Researcher: The target is a DUF2867 domain-containing protein from Actinomycetota.

Target sequence: MPAIVQEREVPAHITAAGAMDRPDYVDLFTVVAGQAPGRSPEEWARTALSGAGVGGQILWRIVLGLRLEPSPDAIGGWTIGDRTPTWIRLEADSWLLRAHVVFSLDDERLSVATIIRYERPFAALVWSLASVVHRRAMPYLLSRAVAKLSEGSER

Starting binder: DLIEALENADFENREETKEFLREEGEKLGVSEEAVERGLEIVDLFFDAESEEEIEEAEEAFEEAYEEYGGSLNNALFFFFLVYFYFDFLERRRQ

Folding the sequences together gives this model.
Amino acid sequence: MPAIVQEREVPAHITAAGAMDRPDYVDLFTVVAGQAPGRSPEEWARTALSGAGVGGQILWRIVLGLRLEPSPDAIGGWTIGDRTPTWIRLEADSWLLRAHVVFSLDDERLSVATIIRYERPFAALVWSLASVVHRRAMPYLLSRAVAKLSEGSER
Amino acid sequence: DLIEALENADFENREETKEFLREEGEKLGVSEEAVERGLEIVDLFFDAESEEEIEEAEEAFEEAYEEYGGSLNNALFFFFLVYFYFDFLERRRQ
Repeated sequence: MPAIVQEREVPAHITAAGAMDRPDYVDLFTVVAGQAPGRSPEEWARTALSGAGVGGQILWRIVLGLRLEPSPDAIGGWTIGDRTPTWIRLEADSWLLRAHVVFSLDDERLSVATIIRYERPFAALVWSLASVVHRRAMPYLLSRAVAKLSEGSER
Repeated sequence: DLIEALENADFENREETKEFLREEGEKLGVSEEAVERGLEIVDLFFDAESEEEIEEAEEAFEEAYEEYGGSLNNALFFFFLVYFYFDFLERRRQ
């Protein structure tokens, strides 16, 4: 049984946390095996994004054109839009599209939603290709994050 | 189409990965030079035995993209390498 599954439906509270008007694309990946108890949404986000490497930089910055600038108010260049004890929303945009990513905890179970709005007609084509890589990358990033966070169960 | 081609590729096998990239590069009209560089990057990942060698392969990948990724067709070709990259890393973790 795979440790990371893509869900068909997105819970309303995650959609609300996404804070995107009229999104064009949404997906959700959930960690269903493996645990990292006591970890905050921010810890999950930092750990998952740290695994993206050169592939993530090419996809986000080059293919999608996202403006990712490191700062104290960012994780991996993604701007922190809002956070609570149970979720964090990351935001980025480009000339093509706007992307929000929500790392959400429900009883220590992590789900990650990716929410896209197209700002140009061409964005649909670009994202249709990029989303194939995105859906391959998410199981890797989340599996890695589970392993790293469970190894360092201490704060 | 491109999505179906990616889903049918056997990226676990080095030679099938390289054959896929050659075929898709030809379809996209990518130069032989850019295709050969992509194949070298695949070999670097498959040959890597340590985290340091993985990092070297990643650096080579970044350099190749900076050199060749400026045209649309080359960028699409290197997009296949990004898919391979994540597929490879997931398999290596398992």

Modeller: All structures and outcomes here come from computation, not experiment.

Researcher: Is F61E+Y65F+D87T worth synthesizing for tighter binding?

Modeller: No, it is predicted to bind worse than the start. In the binder's fourth helix, Phe61 covers the target's Val54 and Ile58, and Tyr65 meets Ile58 and Ile62. In the fifth, Asp87 forms a salt bridge with target Arg136. The variant gives up a ring, a hydroxyl and that charge pair, but its placement is too uncertain to say which matters.

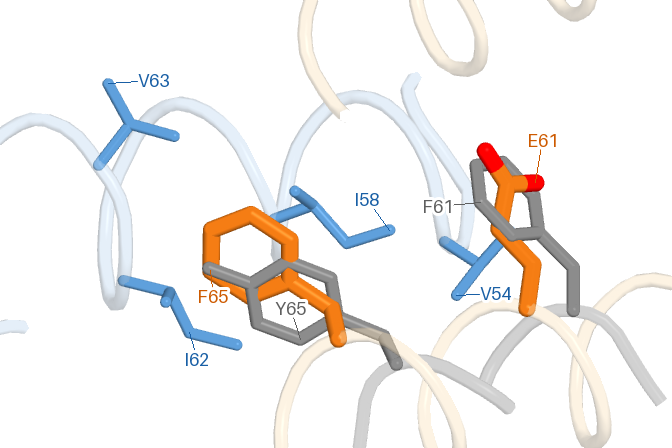
Y65F and F61E near target Val54, Ile58 and Ile62, with old side chains gray, new ones orange and target residues blue. Each close-up shows one of several predicted models, with close polar atoms joined by dashes; only those that persist from model to model count as bonds in the text.

Researcher: Were the binder to carry F86K+D87E+L89F, how would it fare?

Modeller: Likely far worse than the start, with no reliable binding position. Binder Phe86 lies among the target's Ala52, Gly55, Val133, Ala137 and Tyr140, and Leu89 also touches Tyr140. Burying lysine's charge there is plausibly costly, though the other swaps may contribute.

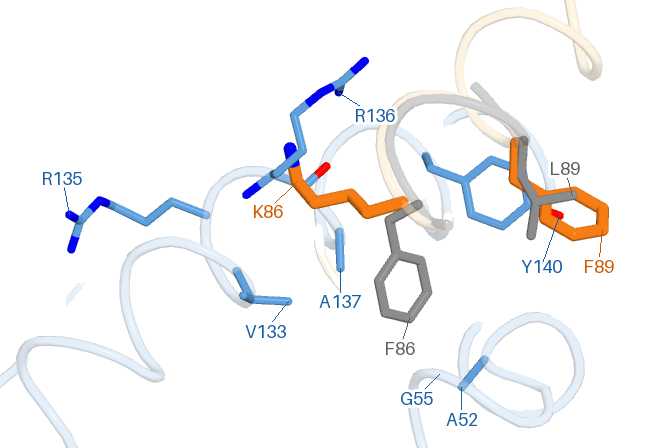
F86K and L89F, laid onto the earlier design's pose, near target Val133, Ala137 and Tyr140.

Researcher: What verdict would you give F61E+V82S+E90Y?

Modeller: Unfavourable; predicted binding goes down. Binder Val82 rests against target Gly55 and Ile58, and Glu90 against Arg136 and Tyr140. Making both 61 and 82 polar may leave Ile58 poorly covered, but the new contacts can't be placed with confidence.

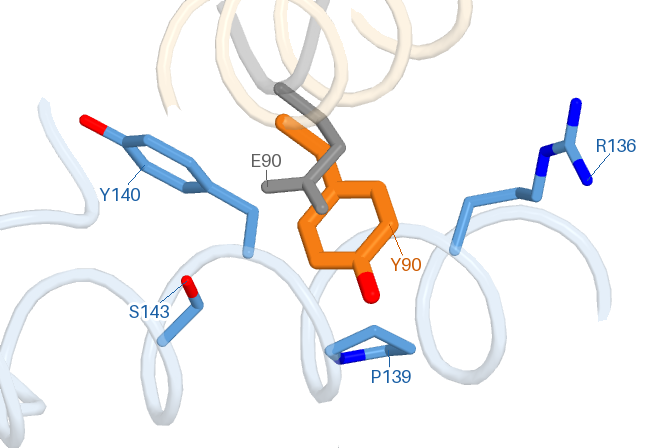
E90Y beside target Arg136, Pro139, Tyr140 and Ser143.

Researcher: Y65I alone: good idea or bad idea?

Modeller: Bad idea; modelled binding drops. The binder's tyrosine spans target Ile58 and Ile62, whereas isoleucine reaches only Ile58. It is still hydrophobic, so the shorter reach is the likely cost.

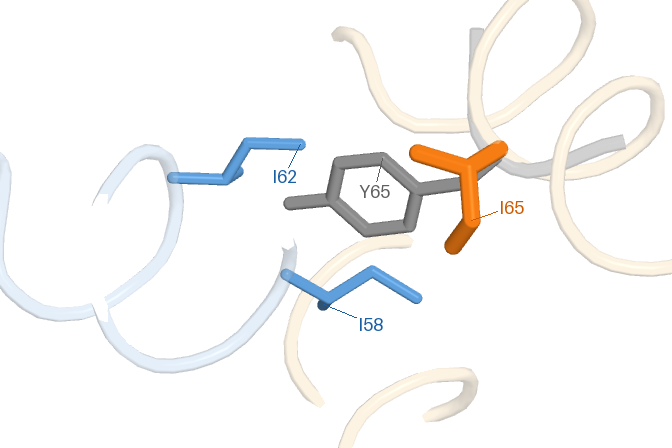
Y65I beside target Ile58 and Ile62.

Researcher: Is F79S+V82I worth making?

Modeller: Probably not; predicted binding looks about unchanged. Binder Phe79 touches target Leu129, Ala130 and Val133, and serine keeps only Leu129. The larger Ile82 retains Gly55 and Ile58 while adding Leu59 and Val133, so gains may offset losses. The start remains the best design so far.

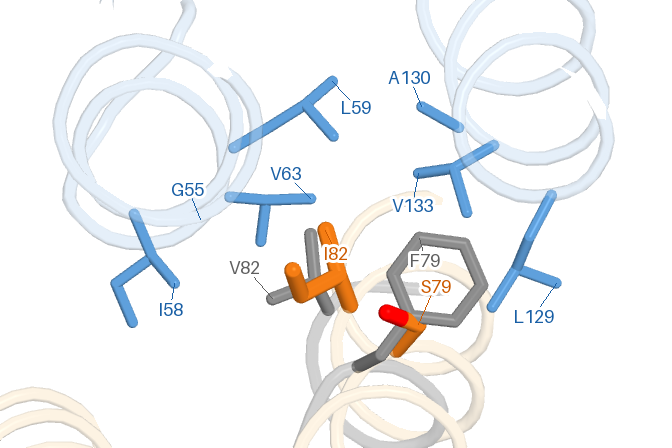
V82I and F79S near target Ile58, Leu59, Leu129 and Val133.

Researcher: How would the binder fare with Y85R+F86E?

Modeller: Likely much worse, and no dependable complex emerges. Binder Tyr85 lies over target Val54 and Gly55, so neighbouring aromatic contacts both give way to charges. As with lysine, I suspect the largely nonpolar site around Phe86 resists a charge, though that swap isn't isolated.

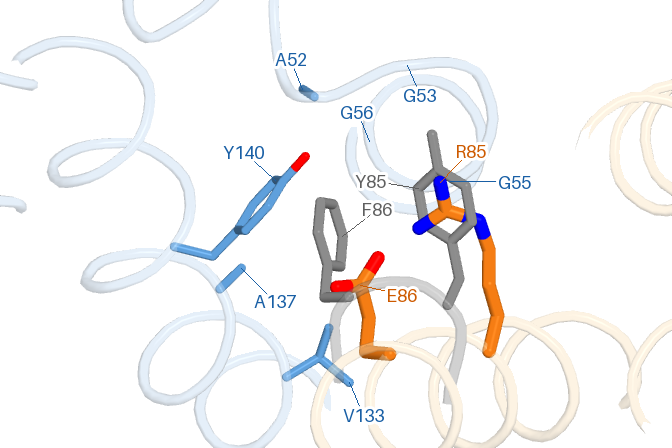
F86E and Y85R near target Ala52, Gly55, Val133 and Tyr140.

Researcher: Your verdict on Y83L+L89A+E90Q?

Modeller: Strongly unfavourable; computed binding falls steeply. Binder Tyr83 sits against target Val132, Val133 and Arg136. Leucine shortens that side chain, while the other swaps trim Leu89 and neutralize Glu90, both neighbours of target Tyr140. Thinner packing could be responsible, but the geometry is unresolved.

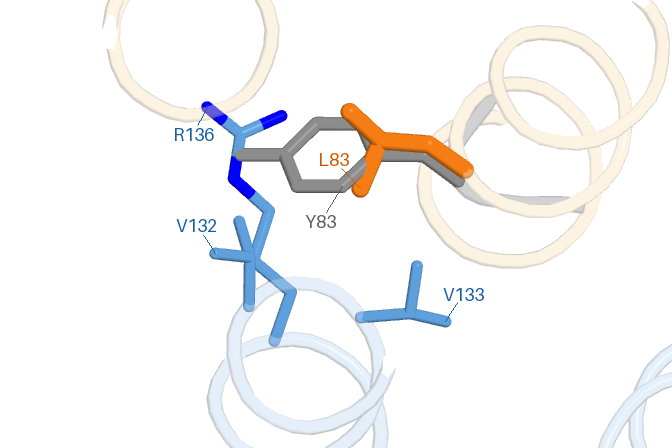
Y83L beside target Val132, Val133 and Arg136.

Researcher: Is E58V+F79E+V82L a good idea or a bad one?

Modeller: A bad one; affinity is expected to drop. Binder Glu58 borders target Val54, and both it and Val82 receive nonpolar replacements. Glu79, however, would bring a charge toward target Leu129 and Val133. That may cost more than serine did, although there is no trustworthy structure to check.

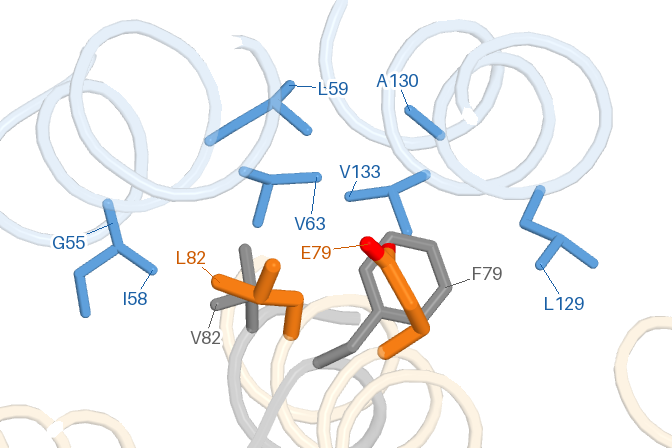
F79E and V82L near target Ile58, Leu129, Ala130 and Val133.

Researcher: Would Y83F+D87N be worth synthesizing?

Modeller: No, it probably binds far worse. These modest swaps remove a hydroxyl and a negative charge, both next to target Arg136. Asparagine cannot keep the salt bridge, but with the binder's position uncertain, the contacts don't explain so large a fall.

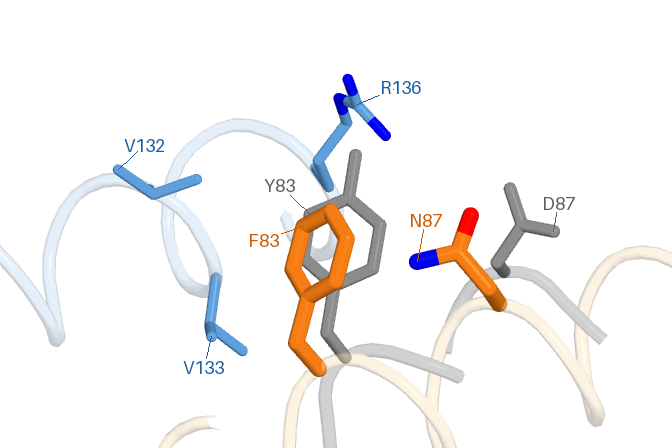
Y83F and D87N beside target Val132, Val133 and Arg136.

Researcher: Suppose the binder carries E62D+Y83K+E90D.

Modeller: Likely far worse than the start, again without a convincing fit. The binder's acidic side chains shorten beside target Val54 and Tyr140. Lys83 would put a positive charge near Arg136 and the target's valines, a plausible but unconfirmed mismatch.

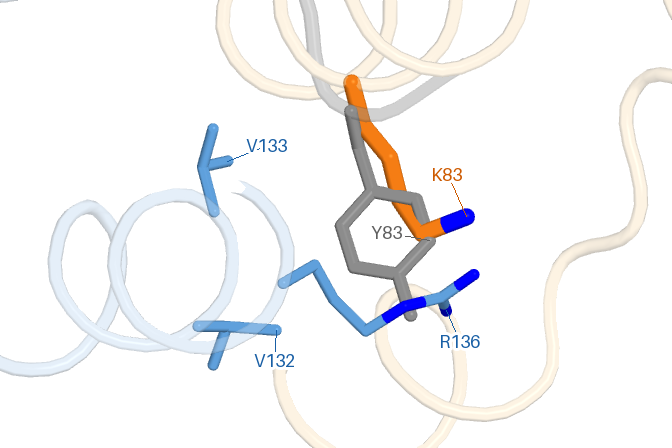
Y83K beside target Val132, Val133 and Arg136.

Researcher: What is the verdict on Y83I+F86I+E90M?

Modeller: Very unfavourable; predicted binding drops sharply, and the binder can't be reliably placed. All the replacements are hydrophobic, so greasiness alone seems insufficient. Branched isoleucines may fail to cover what the rings covered, from target Val132 across to Tyr140.

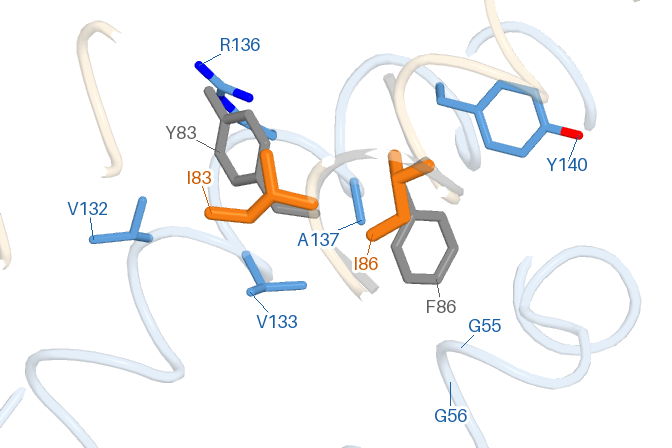
F86I and Y83I near target Val132, Val133, Arg136 and Tyr140.

Researcher: Y85K+D87T+E90Y: good idea or bad?

Modeller: Good idea; predicted affinity rises greatly. Binder Tyr90 lies against target Pro139, Tyr140 and Ser143, a broad surface that suits a ring. Lys85 trades the contacts with Val54 and Gly55 for a hydrogen bond to the target's Ala52 backbone. Thr87 only grazes Arg136, so the salt bridge is dispensable here. D87T and E90Y each appeared in losing variants, so credit belongs to the combination, which becomes the best design so far.

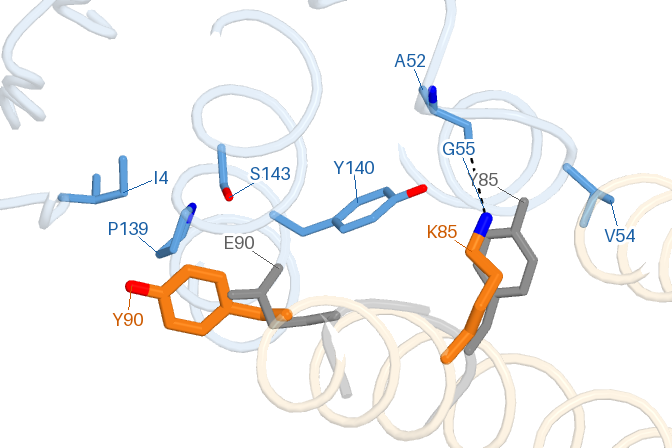
E90Y and Y85K near target Ala52, Pro139, Tyr140 and Ser143.

Researcher: On that background, is F61E+V82A worth making?

Modeller: Yes, it is predicted to bind better, and both swaps carry forward. Binder Glu61 keeps target Val54 but releases Ile58, and Ala82 just brushes Gly55. Binder Phe79 moves from Leu129 to Ile58, and binder Glu58 gains a hydrogen bond to target Tyr140, while Lys85 loses its own to Ala52. Less bulk may let the helices settle differently. Given its earlier losses, F61E's effect seems to depend on its surroundings.

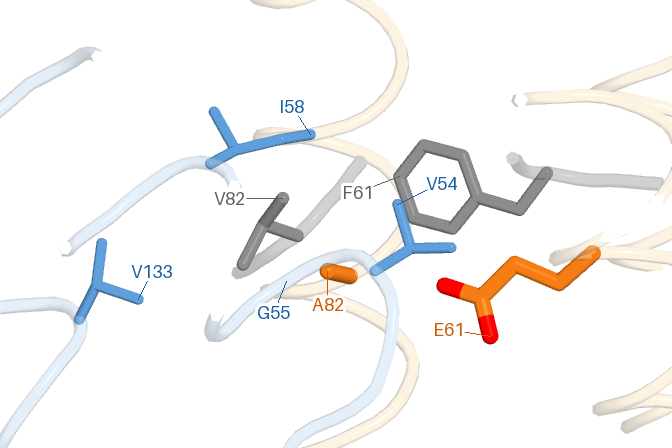
F61E and V82A near target Val54, Gly55, Ile58 and Val133.

Researcher: Were we to add Y83M, how would it fare?

Modeller: Likely far better than the best design so far, which it replaces. Methionine keeps target Val132, Val133 and Arg136, but drops the hydrogen bond Tyr83 makes to Arg136 in this background. The backbones of binder Leu6 and Ala9 now bond to that arginine, and binder Arg93 regains Tyr140 as Glu58 loses it. A slim, flexible side chain may give Arg136 room to reach those backbones. Leucine, isoleucine, phenylalanine and lysine came with other swaps on the starting design, so they aren't direct comparisons.

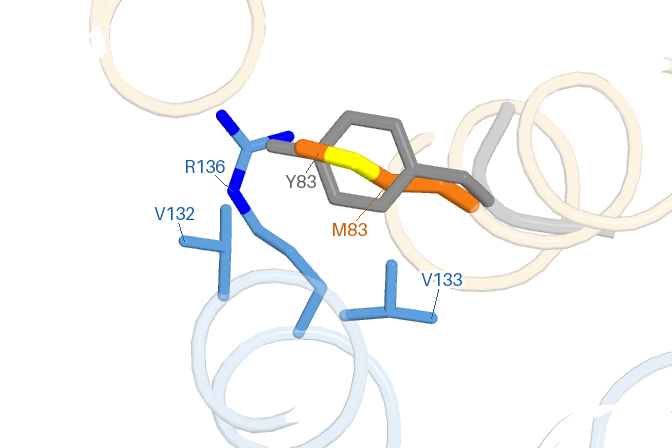
Y83M beside target Val132, Val133 and Arg136.

Researcher: And your verdict on I3P+A9N+Y65T?

Modeller: Neutral; computed binding is about flat, so these are not kept. In the binder's first helix, Pro3 touches target Ser128 and Leu129 just as isoleucine does. Asn9, in a loop, preserves the bond to Arg136, which uses its backbone. Thr65 keeps Val54 but loses Ile58, perhaps offset by binder Ala75 meeting Ile62 and by new hydrogen bonds to the target's N-terminal backbone.

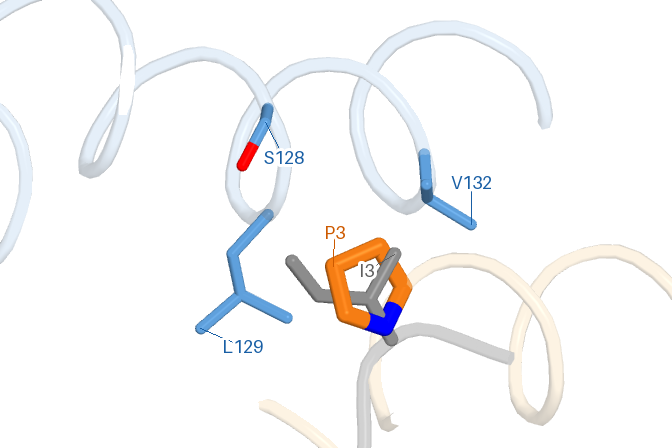
I3P beside target Ser128, Leu129 and Val132.

Researcher: Which design is best overall?

Modeller: The one carrying F61E+V82A+Y83M+Y85K+D87T+E90Y. It is predicted to bind far better than the start, with a confidently modelled interface.

Final sequence: DLIEALENADFENREETKEFLREEGEKLGVSEEAVERGLEIVDLFFDAESEEEIEEAEEAEEEAYEEYGGSLNNALFFFFLAMFKFTFLYRRRQ

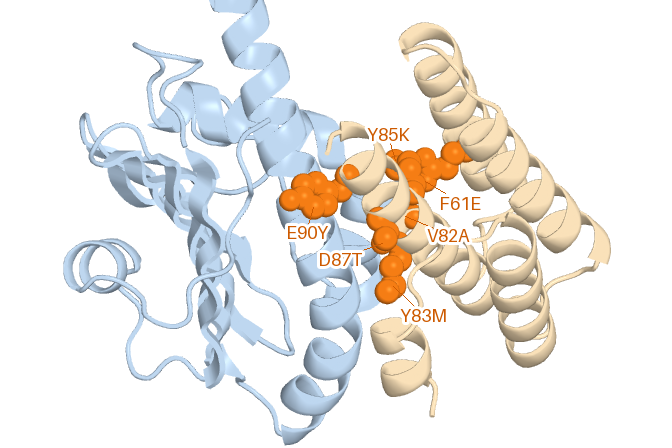
The final complex, with the target pale blue, the binder pale orange and side chains that differ from the start as orange spheres.

Researcher: What does this target want from a binder?

Modeller: The predictions favor a fifth helix with a nonpolar face: Phe79 against target Ile58, Leu59, Val63 and Val133, flexible Met83 against Val132, Val133 and Arg136, and Phe86 between Gly55, Val133 and Tyr140. Binder Leu89, Tyr90 and Arg93 gather around target Tyr140, with the ring at 90 also reaching Pro139 and Ser143. On the fourth helix, Tyr65 covers target Val54 and Ile58, and a small residue at 82 works alongside Glu61.

Target Arg136 appears well served by hydrogen bonds, from binder Thr87 and the backbones of Leu6, Glu7 and Ala9, while Glu7 forms a salt bridge with target Arg135. The predictions argue against shortening Tyr65 on its own and, from combined swaps only, against charges at 79, 83 or 86 or losing the ring at 86.